The target is thioredoxin from an unclassified member of the Acidobacteriota.

Target sequence: MLELFDKTFDDTVSKTKGLILIDCYSEDCPPCQALEPILDKLKMEFSGRVTFFKLNVLKNPDMMGRFSLFSVPTLLFIYQGKPIAEIIGAFPEKTIHLKMQSLLEGIPEFQVD

Starting binder sequence: QRFSKDEFIEFIKEELKKIGLNPDDFTLEVKDKDDRYYLKVSRKDDDLLSVYFLFGKDADAESVDRAVEIIKRVFKR

Here is the predicted structure of the unmutated complex.
């Protein structure tokens, strides 16, 4: 999973098509660590539809403030440069999967022909 | 407003009571690192779900109100 930084956030997001999931985390965060294997599995399953990034909130204060990232873990969903959803806290894979699928159904690029 | 570690924990407990939650049902741990308070919240009988809140030591009432609302939402039975 690629890291985002204050200086690279806007350029990277603007060049990324489709749904973006950002794993907003901090160091020494056991629930953040518990999400890692879940997100690795979901990254493989949603390859080509969802692009996954990581953001260390305490090392990136501009993004922390801009998106109000005052609790971790937070999964931030971005579409066309805009935040469209979030999941706060470490939830089971099934809950995250259902949220991702629901968001994709609302995006014209991924609707059934 | 600057809080000591103990003052901060007591403030969180009082806000939990105001919304009908029993603070004794939760583990509330504060870590002091890099000029911030990290508040870890989990239920004592189910610590699989936890959230870390990231406060400055001069946290205001709005940031505490936001945290308590998140606690209510995340740990709702």

All structures and binding effects described here come from computation rather than measurement.

## Step 1: D6→E

The swap D6→E is predicted to be tolerated. In the binder's first helix, D6 has no steady contact with the target, and glutamate keeps its charge. The variant cannot be placed reliably enough to assign contacts, and the starting design remains the template.

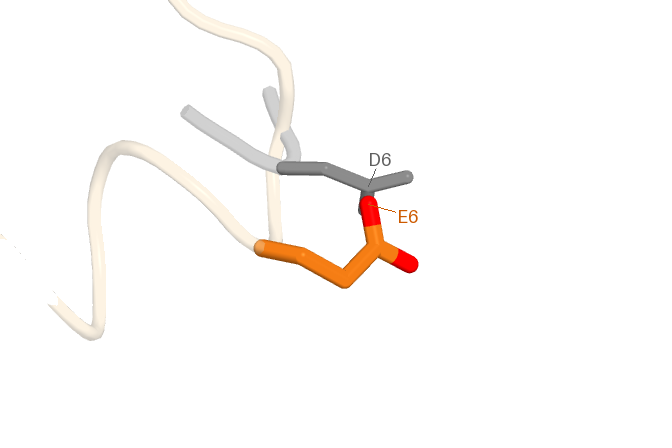
D6→E, with no target residue near enough to draw; close-ups show the old side chain in gray, the new in orange and target residues in blue. These views use one predicted model apiece and draw its polar contacts as dashes; the text counts only contacts that most of the models share.

## Step 2: R36→K

R36→K leaves predicted affinity about the same. From the binder's second strand, arginine rests against target L58. Lysine keeps the positive charge but makes no lasting contact, and binder L54 also loses its packing against target F70. Neither loss appears costly, and the template stands.

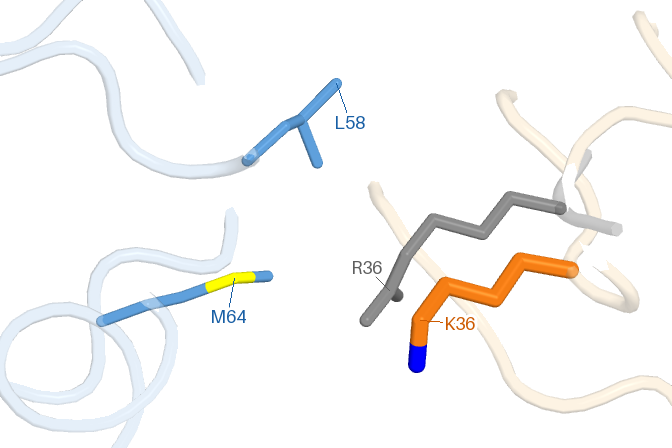
R36→K beside target L58 and M64.

## Step 3: K33→R

Little change in affinity is expected from K33→R. Lysine on the binder's first strand forms a salt bridge with target D28. Arginine preserves the bridge and adds packing against D28, while binder Y52 loses touch with target C29. Either positive side chain seems to serve, and K33 stays.

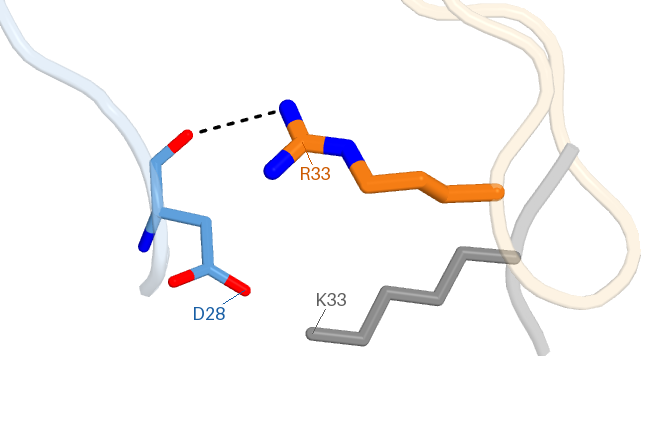
K33→R beside target D28.

## Step 4: K40→N

K40→N is expected to enhance affinity. Lysine, on the second strand, has no steady partner, and asparagine only grazes target P31. The gains lie elsewhere: binder S50 forms a backbone hydrogen bond with target A90, while binder V51 and V74 meet target G89 and F91, respectively. The shorter, neutral side chain may let the binder settle closer. This variant becomes the template.

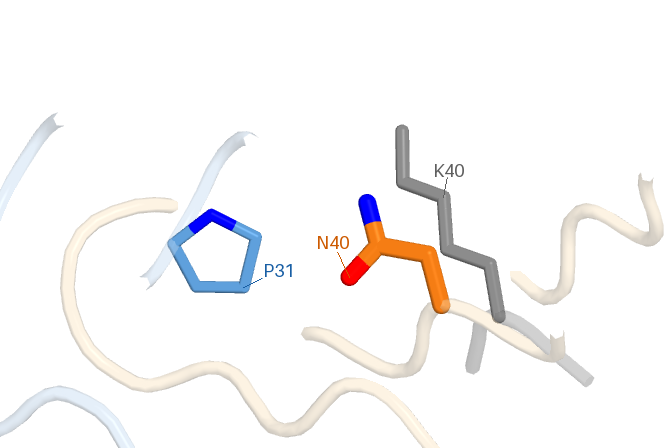
K40→N beside target P31.

## Step 5: L54→I

L54→I ranks about level with the template. Leucine on the third strand lies against a hydrophobic patch of target L58, M64, F70 and V72, and its backbone hydrogen bonds to F70. Isoleucine gives up the F70 packing but preserves the rest, suggesting that similar nonpolar bulk suffices. L54 is retained.

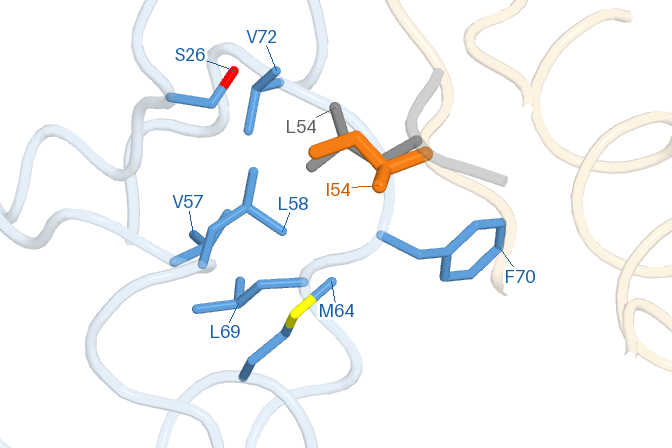
L54→I among target L58, M64, F70, V72 and their neighbors.

## Step 6: R36→Y

Predicted affinity is lower with R36→Y. Arginine packs against target L58, but the tyrosine variant has no dependable modelled position on the target. Since lysine is tolerated here, the loss of charge or flexibility may be responsible. The swap is dropped.

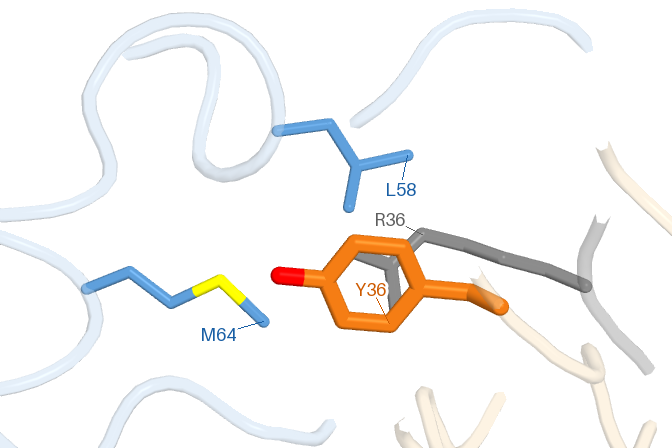
R36→Y beside target L58 and M64.

## Step 7: R36→Q

R36→Q is expected to hurt binding and is set aside. The binding geometry again becomes uncertain. Glutamine is flexible but neutral, so the variants together suggest that positive charge matters more here than contact with target L58, although the contacts do not show why.

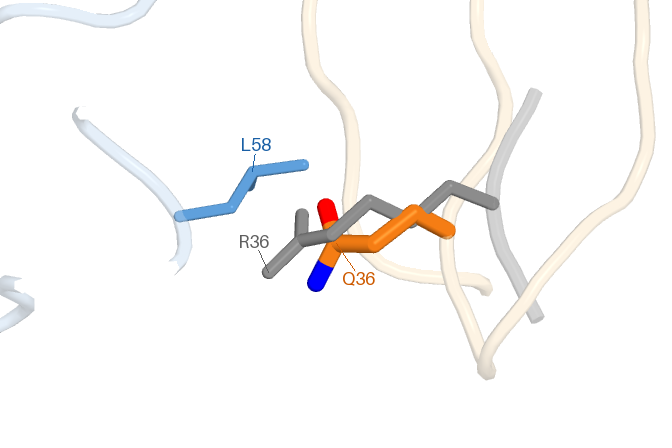
R36→Q beside target L58.

## Step 8: L54→A

The L54→A variant ranks worse. No reliable arrangement emerges for it, but alanine's methyl group probably cannot cover target L58, M64 and V72 as leucine and isoleucine do. The template keeps L54.

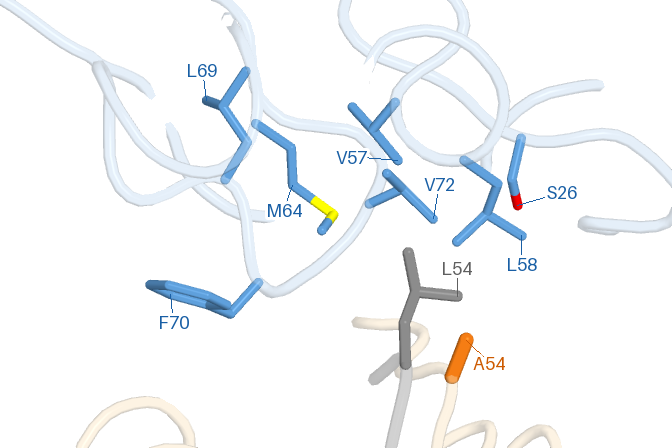
L54→A among target L58, M64, F70, V72 and their neighbors.

## Step 9: L48→G

L48→G is predicted to be neutral. Leucine and glycine alike only brush target A90 from this binder loop, so the side chain seems to contribute little. Binder Y52 loses packing against target D28, and the template is unchanged.

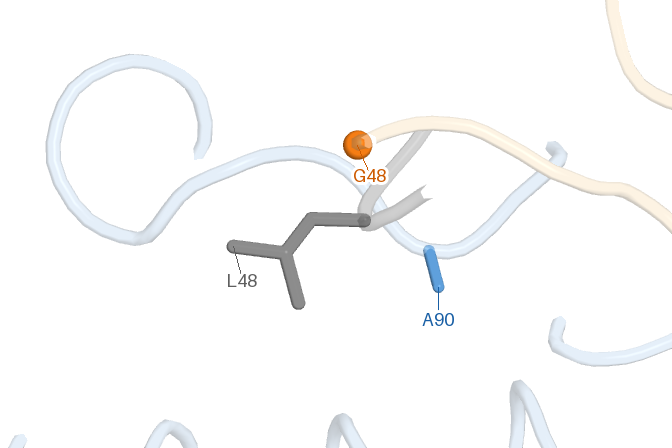
L48→G beside target A90.

## Step 10: L48→Q

With L48→Q, predicted affinity again holds steady. Glutamine makes the same glancing contact with target A90, while binder V51 slips off target G89. Tolerance of leucine, glycine and a polar amide suggests a peripheral position. L48 stays.

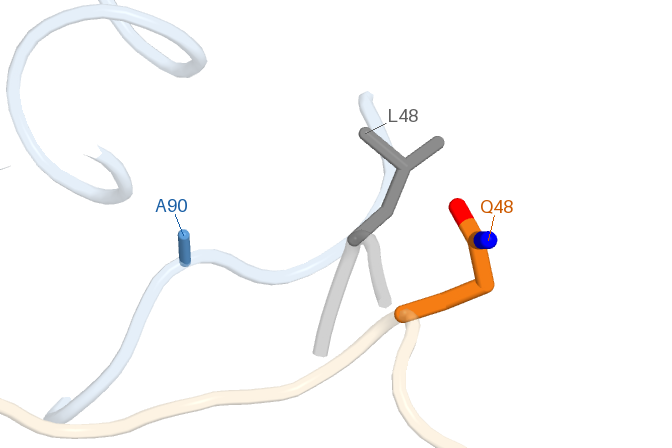
L48→Q beside target A90.

## Step 11: V74→P

V74→P is predicted to be damaging. Valine in the binder's second helix contacts the hydrophobic target residues I88 and F91. Proline lacks a backbone amide hydrogen and may distort that helix, though the modelled complex is too uncertain to show this. Valine is kept.

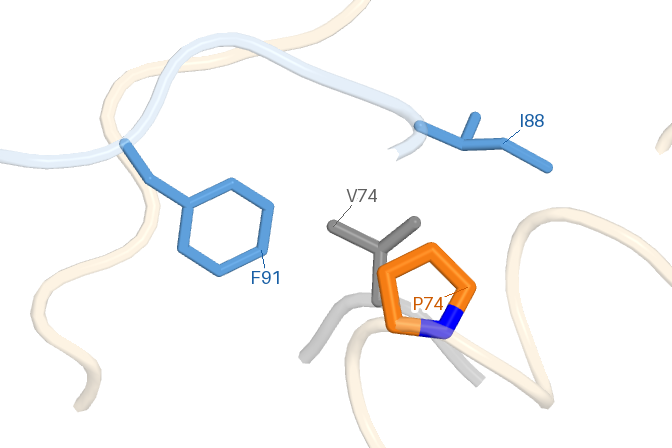
V74→P beside target I88 and F91.

## Step 12: K17→R

K17→R makes no appreciable difference to predicted affinity. Neither residue steadily engages the target from the first helix, and the charge is conserved. Binder V51 loses contact with target G89 at no evident cost. The template stands.

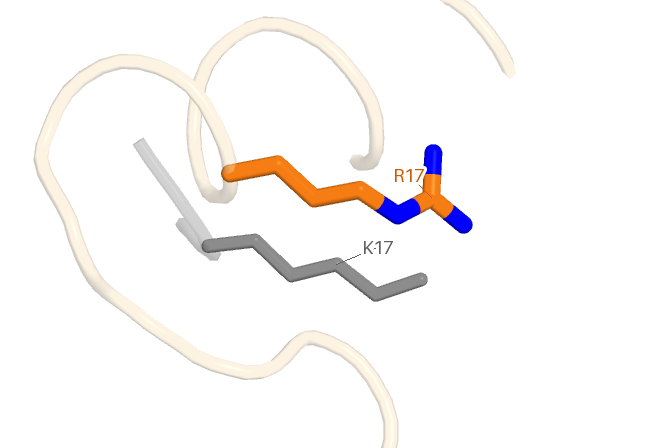
K17→R, with no target residue close enough to draw.

## Step 13: S50→F

S50→F is predicted to be tolerated. The binder shifts, and this third-strand position trades its backbone hydrogen bond with target A90 for packing against target S71. Binder L48, F55 and R66 gain contacts with target F91, M64 and F70, respectively. Meanwhile, binder L49 and V51 leave target F91 and G89, and binder Y52 loses its hydrogen bond to the target D28 backbone. Gains and losses apparently balance, and S50 remains.

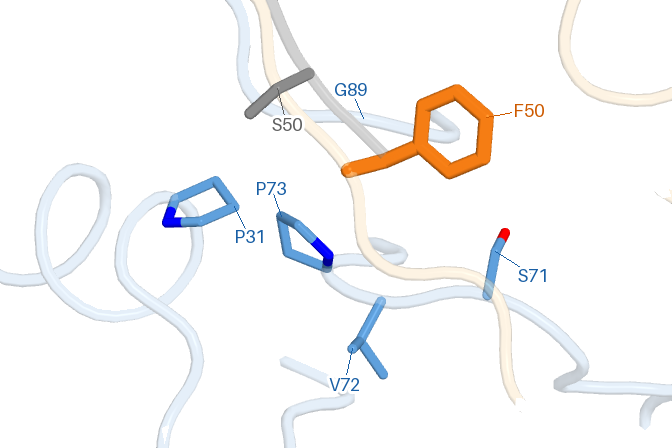
S50→F, with the old binder laid onto the new pose, near target P31, S71, V72, P73 and G89.

## Step 14: L49→Y

L49→Y ranks much like the template. Leucine in the binder loop lies against target F91, and tyrosine extends the contact to P92. The added aromatic surface brings no predicted benefit, so the swap is not adopted.

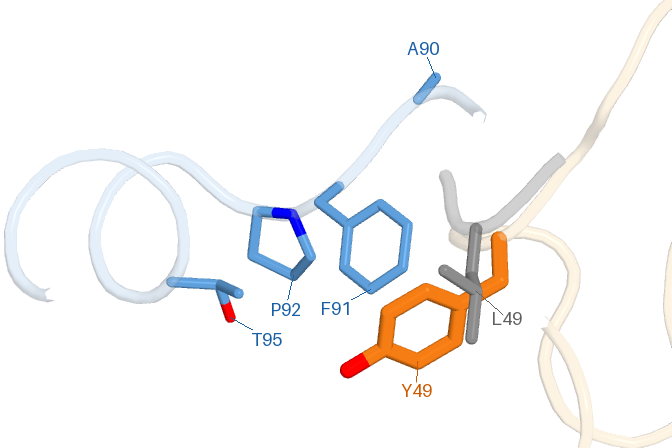
L49→Y beside target A90, F91, P92 and T95.

## Step 15: I70→Y

I70→Y is expected to reduce affinity. From the second helix, isoleucine makes only light contact with target S71 and I88. The tyrosine variant cannot be positioned with confidence; its ring may crowd the interface or disturb the binder's own packing. I70 is retained.

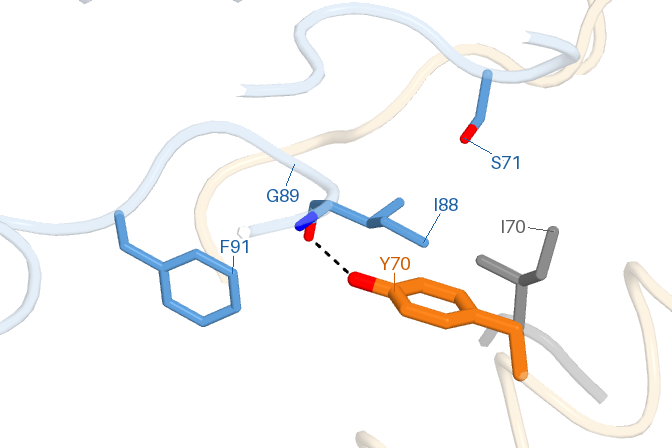
I70→Y beside target S71, I88, G89 and F91.

## Step 16: S50→A

Predicted affinity is essentially unchanged by S50→A. Alanine preserves the backbone hydrogen bond with target A90 and adds packing against target P31, so the serine hydroxyl seems dispensable. Binder L48 and R66 pick up target F91 and F70, while binder Y52 and V74 release target D28 and F91. The template keeps serine.

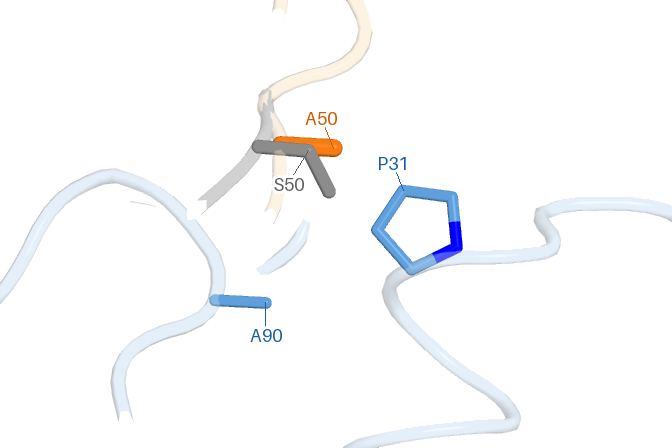
S50→A beside target P31 and A90.

## Step 17: L49→R

L49→R is expected to enhance affinity greatly. Arginine packs against target F91, as leucine does. Binder L48 gains target P92 and binder L54 gains target S26, while binder Y38 leaves target L58. These changes do not explain so large an effect. Because tyrosine brings no gain, positive charge may be the useful feature, perhaps through attraction to the aromatic ring of F91. The swap joins K40→N in the template.

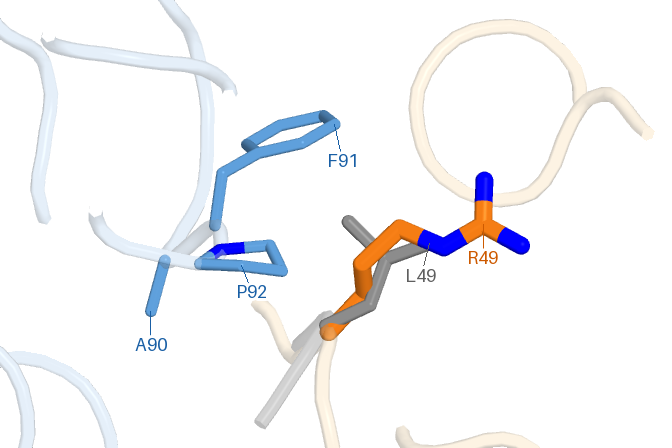
L49→R beside target A90, F91 and P92.

## Step 18: Y52→E

Y52→E is predicted to be advantageous. From the third strand, tyrosine covers target D28, C29, P30, P31 and V72 and hydrogen bonds to the D28 backbone. Glutamate keeps only the C29 packing and the backbone hydrogen bond with V72.

Binder K31 now bonds to the target D28 backbone, and binder Y38 and I70 pack against target L58 and I88, although binder L54 loses target S26 and V72. Removing the ring may let the binder reseat itself, but the contacts do not establish the cause of the gain. The swap is kept.

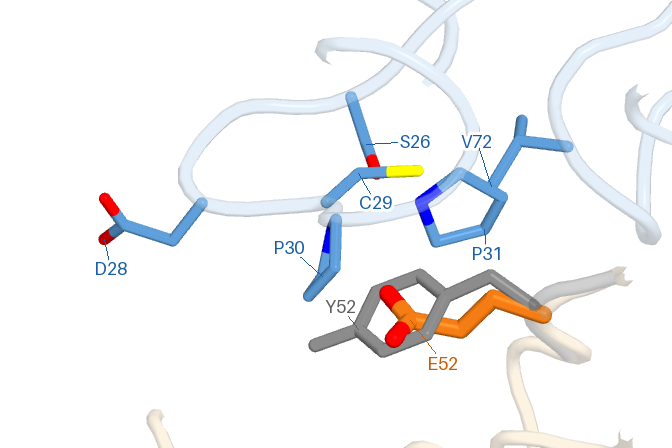
Y52→E among target S26, D28, C29, P30, P31 and V72.

## What the target favors

The best design carries K40→N/L49→R/Y52→E. It ranks far better than the starting binder, and its interface is predicted with confidence.

Final binder sequence: QRFSKDEFIEFIKEELKKIGLNPDDFTLEVKDKDDRYYLNVSRKDDDLRSVEFLFGKDADAESVDRAVEIIKRVFKR

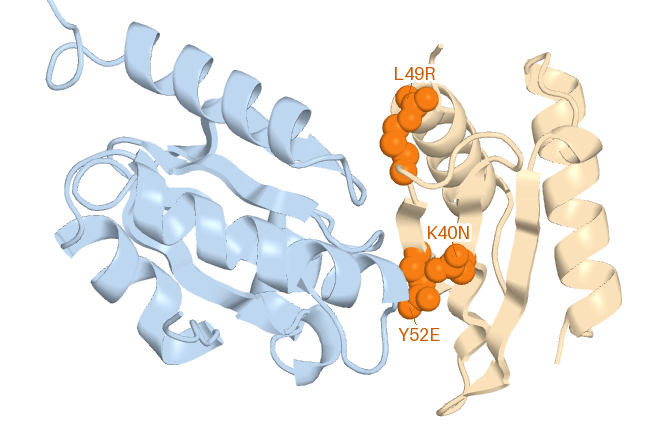
The final complex, with the target in pale blue, the binder in pale orange and the side chains that differ from the start as orange spheres.

The predictions favor an interface built around the binder's third strand, where S50, E52 and L54 form backbone hydrogen bonds with target A90, V72 and F70, respectively. Binder V51 and F53 pack alongside, against target G89 and S71. Position 54 calls for a sizable aliphatic side chain, leucine or isoleucine, facing target L58. From the second helix, binder I70 and V74 supply nonpolar contacts with target I88 and F91.

Charged residues are favored around this core. Arginine at binder position 49, against target F91, gives the largest predicted gain. Lysine or arginine suits position 33, opposite target D28, and position 36, near target L58. The final model also pairs binder R73 with target E86, a contact that no swap tests directly. Glutamate ranks above tyrosine at binder position 52 despite covering less of the target, and asparagine ranks above lysine at 40.

Binder positions 48 and 50 accept varied side chains, and conservative swaps at 6 and 17 make little predicted difference. The choices to avoid, according to the predictions, are tyrosine or glutamine at 36, alanine at 54, tyrosine at 70 and proline at 74.